# Nanobody contacts on the Acinetobacter trp operon repressor

## The target and its site

The target is the trp operon repressor from Acinetobacter, a bacterial protein that shuts down tryptophan synthesis genes when tryptophan is plentiful. The chain used here may be only one domain of it.

Target sequence: MDKTLAHDQLIARLCNIQDPKEMSWLLQQLLTQAEIEDVIDRVRIYTTLANTKSSQRDISKKLQVSITKVTRGAANLHNTEVNAYFSKHFELS

The binder is a nanobody, a single antibody domain that reaches its target mainly through three loops, CDR1, CDR2 and CDR3.

Starting nanobody: QVQLVESGGGLVQAGDSLRLSCAASGLISSIWVMGWFRQAPGREREFVASILLSVSKTYGTDSVKGRFAISRDNAKNTMYLQMNSLKPEDTAVYYCAAELSTNISPWYGYWGQGTQVTVSS

In silico complex, binder last:
């Protein structure tokens, strides 16, 4: 199975999963626990950066994530399309 | 431990409506997703609908979309499945399911005993 076929089948499956329980389970099979935690932390960082004016140091302290991860997140959110996506689809509360 | 008890099943005519209830008890504060499944004779159990509790977002399989609606009453710890425009193909045992924080398999960890829904033409 080449990488293109594997990519396309993965995307097709993700688009057809209708139950969040199954989606959560599939991600846990594909990713290590550490990778899942990193993804969750990235969502927390992006959502906070897109929806508040908090400093990067305050975010690092509040979320208990490394300042390096927050700084990388801030750099990525300079892309206005990325910022808009997280502002639109994710909420702090 | 989580206990789930379904009620509201019965025999109805095609085109009728029916409302299923699932009362949850036990360690219910740790439930993150609840759902309805159904199983007709000779067929595999299939996903019908679910609700992601923290964001109150609902999901449903295509065959019931627009006809069935899942909802939850937080005060009563009860989940509902409103079934409208019922068809003979909807005939099945309907199961309530819930999951806590663990995802060891694609199956939900807690299940009710099931309630029979029969739709005659």
């Amino acid at each position: 199975m080449d990488k293109t076929l594997a990519h396309d089948q993965l995307i097709a499956r993700l688009c057809n999963i209708q139950d969040p329980k199954e989606m959560s389970w599939l991600l846990q099979q594909l990713l290590t626990q550490a990778e899942i935690e990193d993804v969750i932390d990235r969502v927390r960082i992006y959502t906070t950066l897109a929806n508040t004016k908090s400093s990067q140091r305050d975010i690092s302290k509040k979320l208990q994530v490394s300042i390096t991860k927050v700084t990388r997140g801030a750099a990525n959110l300079h892309n206005t399309e990325v910022n808009a996506y997280f502002s639109k689809h994710f909420e702090l509360s | 431990q989580v206990q789930l008890v379904e009620s509201g099943g019965g025999l109805v005519q095609a085109g009728d409506s029916l409302r299923l209830s699932c009362a949850a008890s036990g360690l219910i504060s740790s439930i993150w997703v609840m759902g309805w499944f159904r199983q007709a004779p000779g067929r595999e159990r299939e996903f019908v609908a679910s609700i992601l509790l923290s964001v109150s977002k609902t999901y449903g399989t295509d065959s019931v979309k627009g006809r069935f609606a899942i909802s939850r009453d937080n005060a009563k710890n009860t989940m509902y499945l409103q079934m409208n425009s019922l068809k003979p193909e909807d005939t099945a045992v309907y199961y309530c399911a819930a999951e806590l924080s663990t995802n060891i398999s694609p199956w939900y960890g807690y299940w009710g005993q099931g309630t029979q829904v029969t739709v005659s033409s």

Residues are numbered sequentially along each chain, so nanobody numbers may differ from antibody schemes.

The site is a short stretch of the target. Gln18 and Asp19 lie in a loop, and Pro20, Lys21, Glu22, Ser24, Trp25, Gln28 and Gln29 follow in helices. It offers a nonpolar proline, an exposed tryptophan and charges of both signs. All structures here are computer models, and every outcome is a computed estimate of binding from predicted interfaces; nothing has been measured in the laboratory.

In the starting model, Trp32 of CDR1 lay against target Lys21 and Ser24. In CDR2, Ser50 hydrogen-bonded to Asp19, while Leu52 and Tyr59 covered Pro20. Framework residues Phe47, Thr61 and Asp62 held the Gln18–Asp19 loop. In CDR3, Glu99 and Tyr108 met Lys21, Tyr108 also hydrogen-bonded to Asp19, the backbone of Ser105 hydrogen-bonded to Lys21, and Pro106 touched Trp25.

## Around Pro20 and Lys21

Step 1 combined the mutations Trp32Met in CDR1 and Tyr59Leu in CDR2. The pair ranked far lower than the starting design, which was kept. Trp32 had covered target Lys21 and Ser24, and Tyr59 had covered Pro20. With both changed, the model no longer placed the nanobody reliably, so no new contacts can be read. Both replacements gave up an aromatic ring, which may have weakened the grip on this surface.

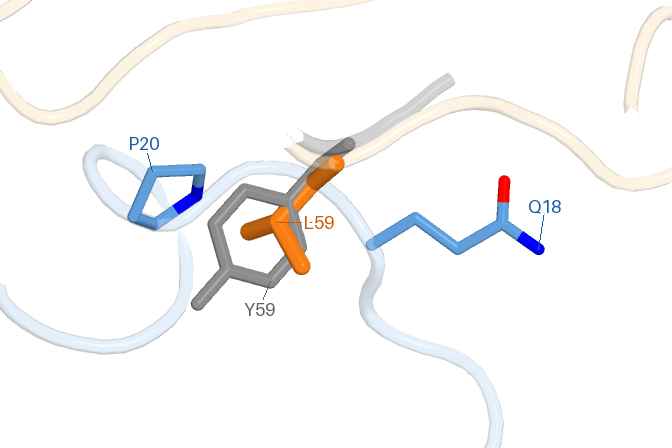
Close-up of Tyr59Leu near target Gln18 and Pro20, with the old side chain in gray, the new one in orange and the target's residues in blue. Here and below, any dashes link polar atoms that lie close in one sampled model; the description keeps to bonds found in a majority of the models.

Step 2 paired Leu52Asp in CDR2 with Ser105Ala in CDR3. Together they were predicted to impair binding severely, and the starting design remained the best. Leu52 had rested on target Pro20, and the backbone of Ser105 had hydrogen-bonded to Lys21. The new pose was too uncertain to interpret. A likely problem was the charge of aspartate, a poor match for nonpolar proline.

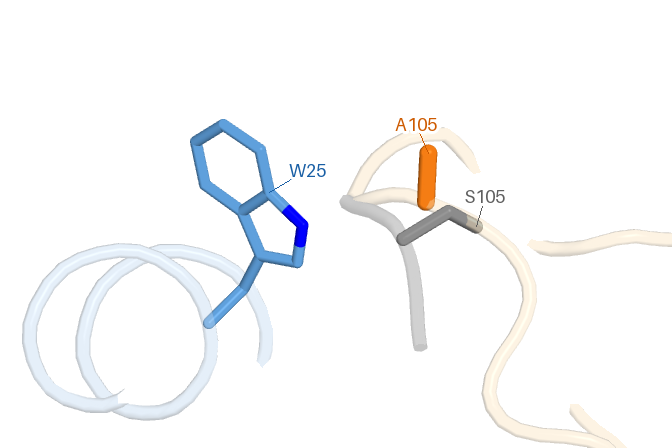
Close-up of Ser105Ala near target Trp25.

Step 3 placed three arginines in CDR3: Glu99Arg, Thr102Arg and Ser105Arg. This was expected to hurt binding badly, and it was not carried forward. Glu99 had sat against target Lys21, whereas Thr102 had no steady contact with the target. No dependable pose came out of the model. Arginine at 99 would set positive charge against positive Lys21, a plausible source of repulsion, though the three mutations were not separated.

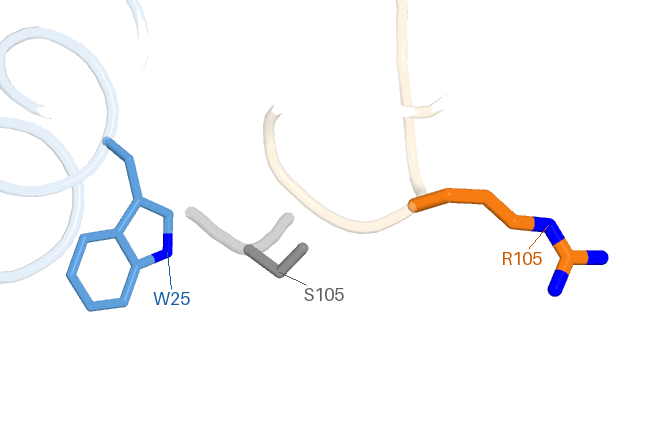
Close-up of Ser105Arg, laid onto the earlier design's pose, near target Trp25.

## CDR3 against Glu22 and Trp25

Step 4 joined Val33Ile in CDR1 with Ile104Thr and Pro106Leu in CDR3. The trio was predicted to improve binding and became the best design so far. Val33 had only grazed target Pro20 and Lys21, and Ile33 covered both. Residue 104 stayed at the margin, with Thr104 lightly touching Trp25, Gln28 and Gln29. Leu106 kept the contact with Trp25 and added one with Glu22. The larger nonpolar side chains at 33 and 106 may have filled the surface better, but no single mutation can claim the gain.

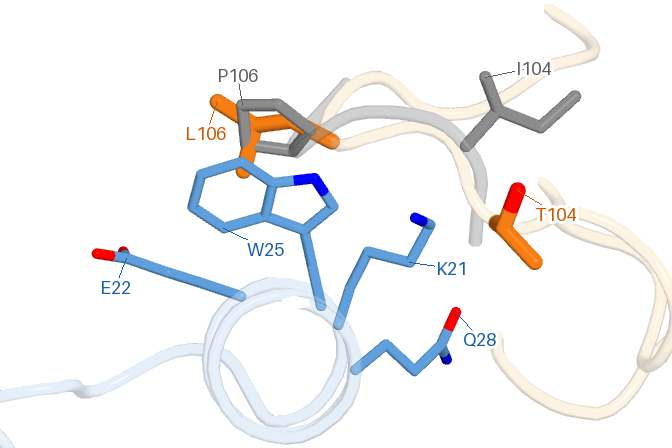
Close-up of Pro106Leu and Ile104Thr near target Lys21, Glu22, Trp25 and Gln28.

Step 5 tested Ser50Gln in CDR2 with Leu106Arg in CDR3. The result ranked far lower, so the design from step 4 stayed. On paper the direct contacts looked sound: Gln50 kept the hydrogen bond to target Asp19, and Arg106 formed a salt bridge with Glu22 while still touching Trp25. Elsewhere, Phe47 left Gln18 and Asp19, and Leu52 left Pro20. Trp32 gained a contact with Pro20 and Tyr59 one with Gln18. One new salt bridge apparently did not repay the disturbance around it.

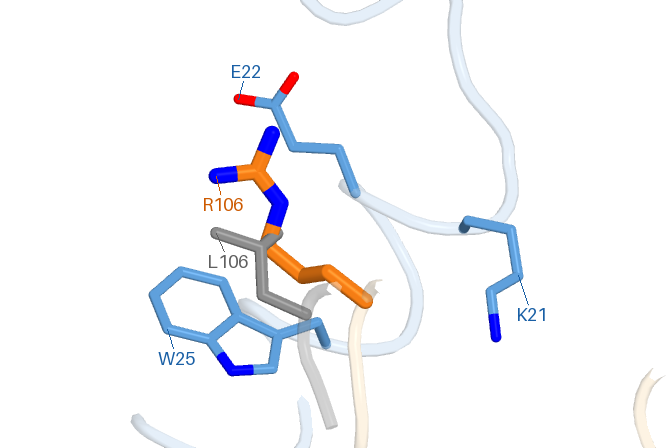
Close-up of Leu106Arg near target Lys21, Glu22 and Trp25.

Step 6 made two small changes in CDR3, Glu99Asp and Ser105Gly. Binding was predicted to improve, and both mutations were carried forward. In the previous best design, Glu99 had both touched target Lys21 and formed a salt bridge with it; Asp99 did the same. Gly105 preserved the backbone hydrogen bond to Lys21. Leu106 lost its contact with Glu22. Since the key contacts were unchanged, they do not explain the improvement.

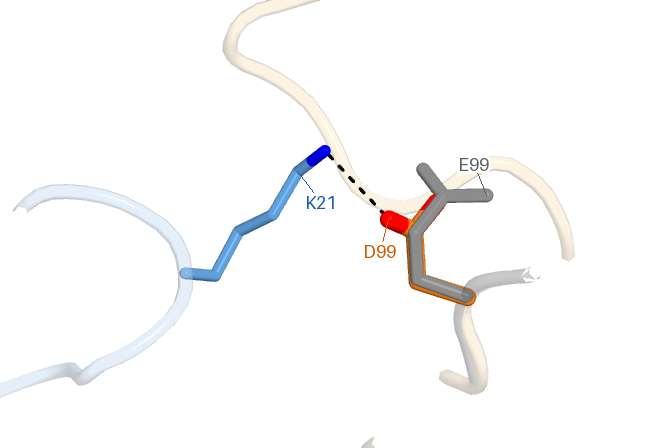
Close-up of Glu99Asp near target Lys21.

## CDR1 and CDR2 over Pro20

Step 7 brought together Trp32Leu in CDR1 and Leu52Tyr in CDR2. The double mutant ranked far lower and was set aside. Leu32 lost the steady contacts that Trp32 had made with target Lys21 and Ser24, while Tyr52 still covered Pro20. Ile33 also came away from Pro20 and Lys21, and Ser50 lost its hydrogen bond to Asp19. New contacts from Asp62 to Gln18 and from Leu106 to Glu22 did not make up for this. Leucine is much smaller than tryptophan, which may be why position 32 lost its hold.

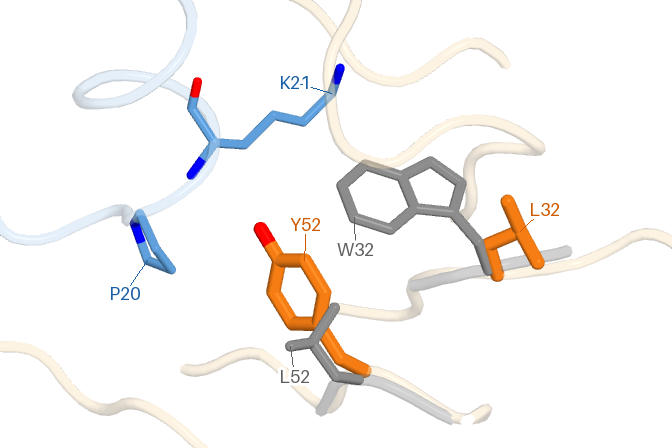
Close-up of Trp32Leu and Leu52Tyr near target Pro20 and Lys21, with the old binder laid onto the new pose.

Step 8 consisted of Leu52Ser in CDR2 and Gly105Lys in CDR3. It was predicted to impair binding, though less drastically than step 7, and the best design so far did not change. Ser52 lost the contact with target Pro20, as might be expected of a small polar side chain replacing a larger nonpolar one. Lys105 kept the backbone hydrogen bond to Lys21. Ile33 lost Lys21, while Trp32 gained Pro20 and Leu106 regained Glu22.

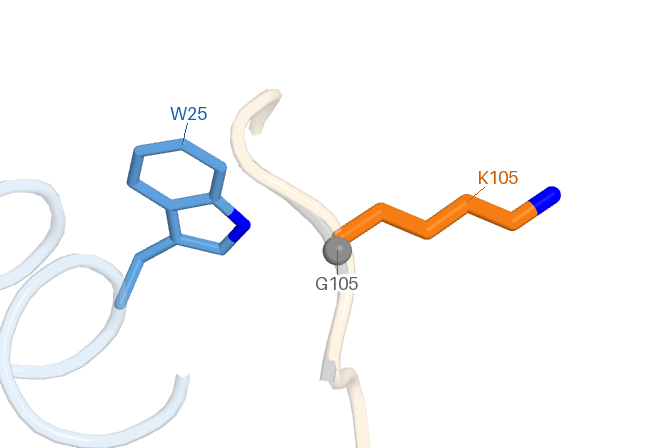
Close-up of Gly105Lys near target Trp25.

Step 9 changed Leu52Ala in CDR2 together with Asp99Tyr and Tyr108Thr in CDR3. This was expected to hurt binding strongly, and none of the three was kept. The residues replaced had covered target Pro20, bridged to Lys21, and hydrogen-bonded to Asp19, respectively. The model offered no pose firm enough to show what replaced those contacts. Tyrosine at 99 lacks the negative charge that had paired with Lys21, one probable loss among three.

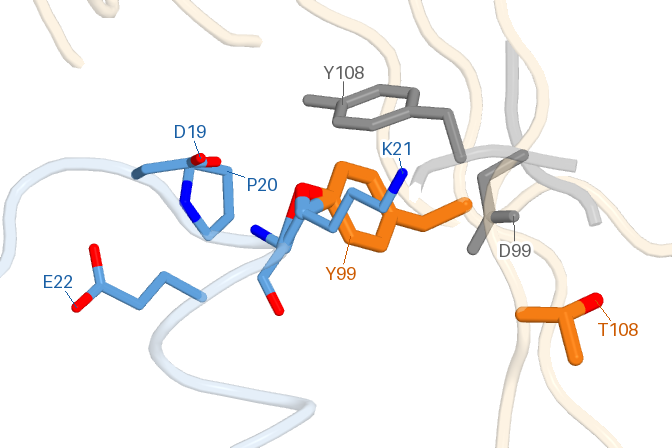
Close-up of Asp99Tyr and Tyr108Thr near target Asp19, Pro20, Lys21 and Glu22.

## Tyr59 and the CDR3 tip

Step 10 united Tyr59Asn in CDR2 with Gly105Tyr and Leu106Lys in CDR3. The combination ranked lower, and the design from step 6 held its place. Asn59 still touched target Pro20, Tyr105 kept the backbone hydrogen bond to Lys21, and Lys106 still touched Trp25. The recorded loss was elsewhere: Ser50 no longer hydrogen-bonded to Asp19. Polar asparagine and charged lysine may also have suited their nonpolar neighbors less well than the residues they replaced.

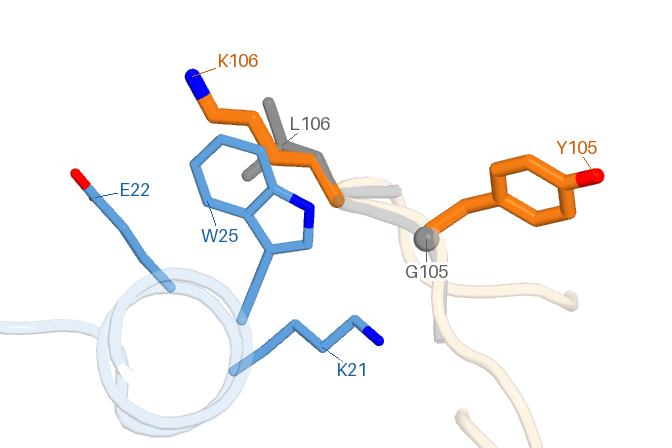
Close-up of Leu106Lys and Gly105Tyr near target Lys21, Glu22 and Trp25.

Step 11 grouped Tyr59Leu in CDR2 with Leu106Ile and Tyr108Trp in CDR3. Binding was predicted to suffer greatly, and the mutations were discarded. All three new residues retained their predecessors' contacts, including the hydrogen bond from position 108 to target Asp19. Phe47 and Ser50 even gained contacts with Pro20. But Trp32 left Lys21 and Ser24, and Ile33 left Lys21. The bulkier tryptophan at 108 could have shifted the neighboring loops, although the other two mutations cannot be ruled out.

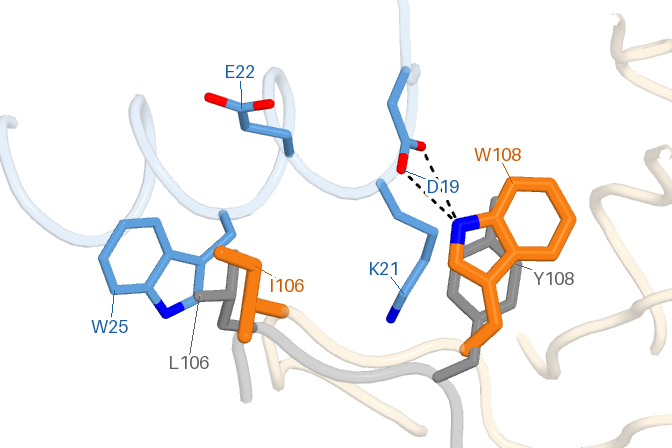
Close-up of Tyr108Trp and Leu106Ile near target Asp19, Lys21, Glu22 and Trp25.

## Ser50 and Tyr108 at Asp19

Step 12 coupled Ser50Arg in CDR2 with Gly105Ser in CDR3, which restored the starting residue at 105. The pair ranked far lower and was not adopted. Arg50 exchanged the hydrogen bond to target Asp19 for a salt bridge and also reached Pro20, and Ser105 kept its backbone hydrogen bond to Lys21. Yet Phe47 lost Gln18 and Asp19, and Ile33 lost Lys21. Arginine is far larger than serine and may have crowded its neighbors despite its favorable charge.

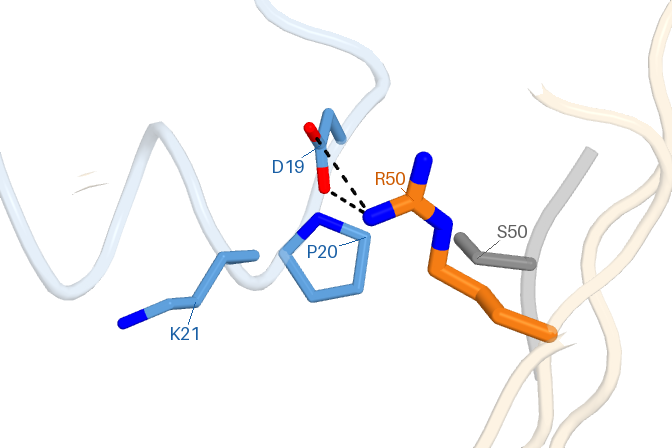
Close-up of Ser50Arg near target Asp19, Pro20 and Lys21.

Step 13 put Leu106Ile and Tyr108Leu together in CDR3. A large loss of binding was predicted, leaving the best design so far as it was. Leu106 had been in contact with target Trp25; Tyr108 had hydrogen-bonded to Asp19 and lain against Asp19 and Lys21. The new arrangement could not be modelled with confidence. Leucine has no polar group with which to replace tyrosine's hydrogen bond, a likely weakness at 108.

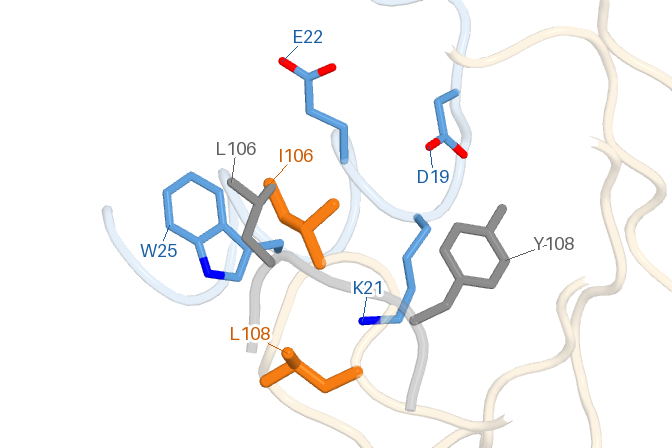
Close-up of Leu106Ile and Tyr108Leu near target Asp19, Lys21, Glu22 and Trp25.

Step 14 linked Ser50Tyr in CDR2 with Tyr108Pro in CDR3. The outcome was again far lower in rank, and neither change was retained. Both original residues had hydrogen-bonded to target Asp19, and the model gave no reliable view of the altered interface. Proline's side chain is nonpolar and cannot supply the hydrogen bond lost with Tyr108, while tyrosine at 50 is much bulkier than serine.

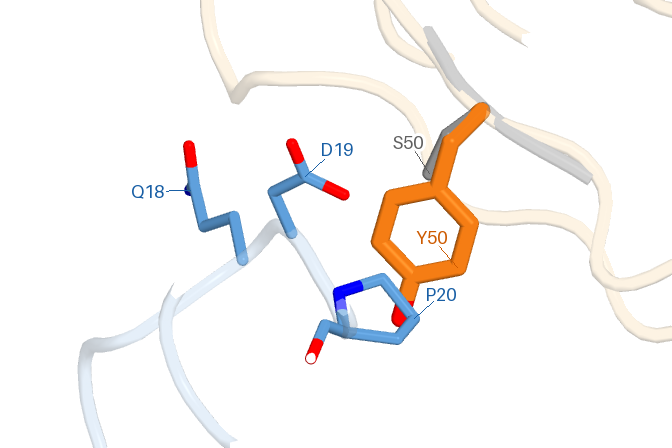
Close-up of Ser50Tyr, laid onto the earlier design's pose, near target Gln18, Asp19 and Pro20.

## Loop positions away from the target

Step 15 introduced Val55Ile in CDR2 and Ser101Pro in CDR3. The two were predicted to help, and the design carrying them became the best so far. Neither position had a steady contact with the target before or after. The one recorded change was that Leu106 regained target Glu22. Proline is rigid and might have steadied CDR3, but the contacts do not show this, and the two mutations were not tested apart.

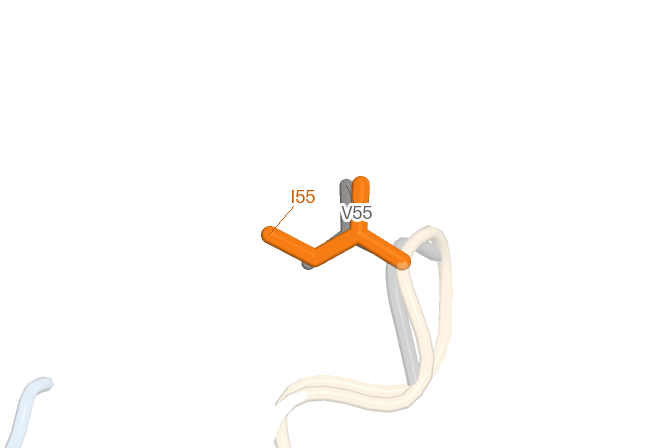
Close-up of Val55Ile, with no target residue close enough to be drawn.

## CDR2 and the outer edge of CDR3

Step 16 mixed Ser50Phe and Leu52Val in CDR2 with Thr104Arg in CDR3. It was expected to weaken binding heavily, so the design from step 15 stayed in front. Ser50 had hydrogen-bonded to target Asp19, Leu52 had covered Pro20, and Thr104 had lightly touched Trp25, Gln28 and Gln29. What became of these contacts is unclear, because the pose was not trustworthy. Phenylalanine cannot replace serine's hydrogen bond, which may account for part of the loss.

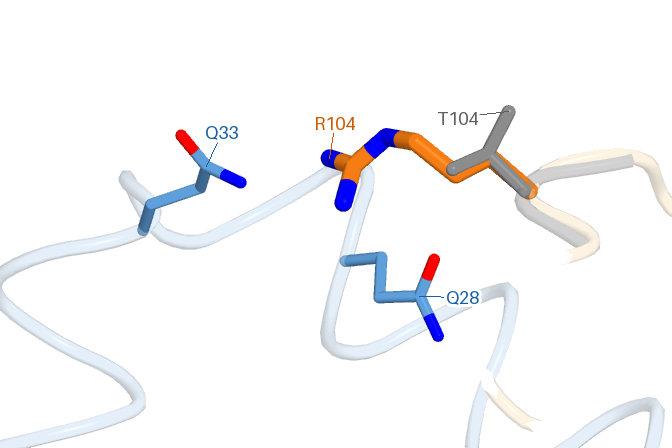
Close-up of Thr104Arg near target Gln28 and Gln33.

Step 17 made two changes in CDR2, Ser50His and Tyr59Ile. The variant ranked far lower, and the best design so far was untouched. Ser50 had bonded to target Asp19 and Tyr59 had covered Pro20, but the model could not settle on a new pose. Histidine can form hydrogen bonds, so lost polarity is not an adequate explanation; its greater size is one possibility, as is the loss of the aromatic ring at 59.

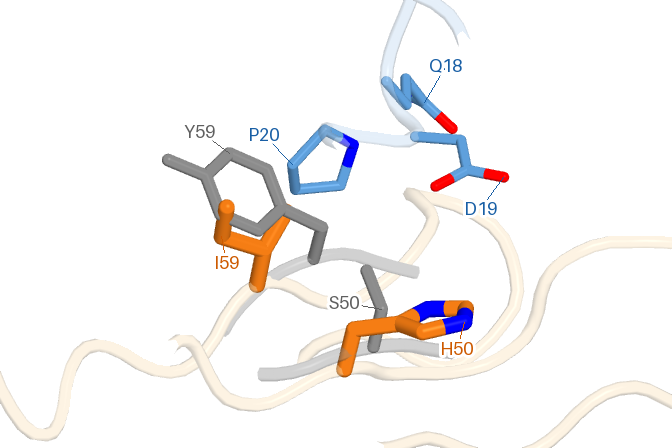
Close-up of Tyr59Ile and Ser50His near target Gln18, Asp19 and Pro20.

Step 18 altered one aromatic residue in each loop: Trp32Phe in CDR1, Tyr59Leu in CDR2 and Tyr108Phe in CDR3. Predicted binding dropped sharply, and the mutations were rejected. These positions had covered target Lys21 and Ser24, Pro20, and Asp19 with Lys21. No dependable pose remained to compare. Phenylalanine at 108 keeps the ring but lacks tyrosine's hydroxyl, so losing the hydrogen bond to Asp19 may have contributed.

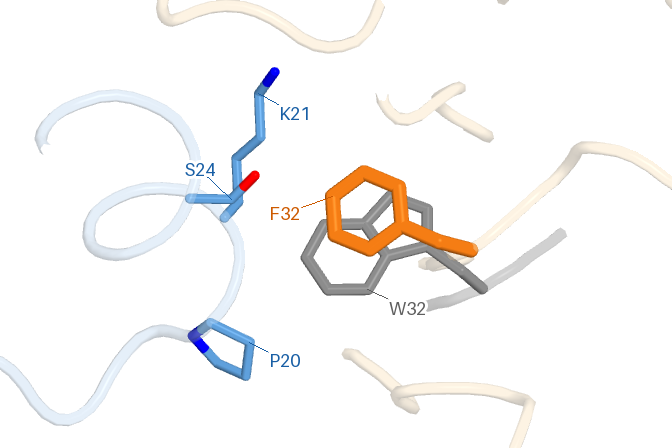
Close-up of Trp32Phe near target Pro20, Lys21 and Ser24.

Step 19 matched Ser50Met in CDR2 with Gly105Glu in CDR3. This too was predicted to impair binding greatly, and it was not carried forward. Met50 merely skimmed target Asp19 and Pro20, without the hydrogen bond Ser50 had made. Glu105 kept the backbone hydrogen bond to Lys21, and Asn103 added another. Nonpolar methionine was probably a poor partner for charged Asp19.

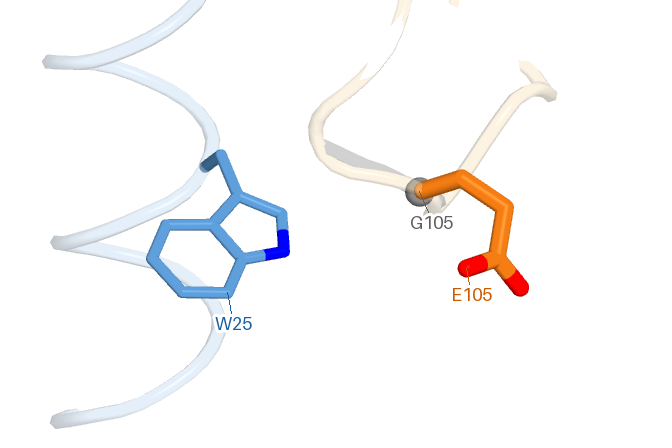
Close-up of Gly105Glu near target Trp25.

## The best design overall

The design from step 15 was the best overall and ranked far above the start. It carried Val33Ile, Val55Ile, Glu99Asp, Ser101Pro, Ile104Thr, Ser105Gly and Pro106Leu, and its interface was modelled with confidence.

Best nanobody: QVQLVESGGGLVQAGDSLRLSCAASGLISSIWIMGWFRQAPGREREFVASILLSISKTYGTDSVKGRFAISRDNAKNTMYLQMNSLKPEDTAVYYCAADLPTNTGLWYGYWGQGTQVTVSS

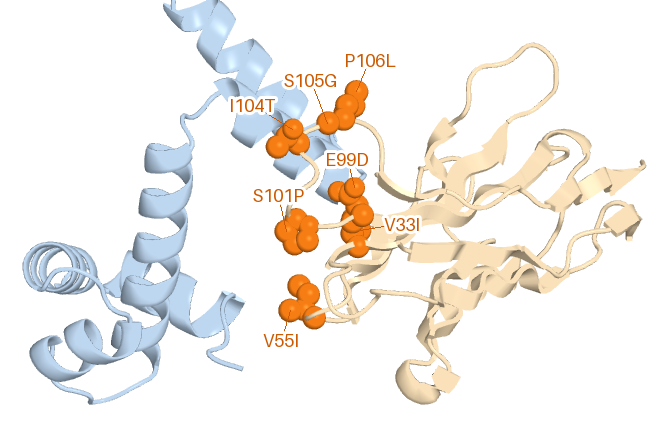
The whole complex, with the target in pale blue, the binder in pale orange and the side chains that differ from the start as orange spheres.

## What this target wants from a binder

The predictions favor a nonpolar cover over target Pro20, built from Ile33, Leu52 and Tyr59. They also favor keeping Trp32 against Lys21 and Ser24; methionine, leucine and phenylalanine all appeared there only in designs that ranked far lower. At 52, no replacement ranked higher, including tyrosine, which kept the proline contact.

Around Asp19, the predictions favor a small polar serine at 50 and a tyrosine at 108. Larger residues at 50 always came with a lower rank, even when they kept a hydrogen bond or formed a salt bridge. Phe47, Thr61 and Asp62, which hold the same loop, were never mutated, so their importance is inferred from contacts alone.

For Lys21, a short acid at 99 is favored, and arginine or tyrosine there is best avoided. Glycine at 105 belonged to an improved design, while several larger side chains kept the same backbone hydrogen bond in designs that ranked lower. Beside Glu22 and Trp25, leucine at 106 is favored over arginine, lysine and isoleucine.

Every step changed at least two residues, so these are preferences for combinations, not proven effects of single mutations. The broadest lesson is to judge the whole interface: a new charged contact was not predicted to help when its neighbors lost their hold.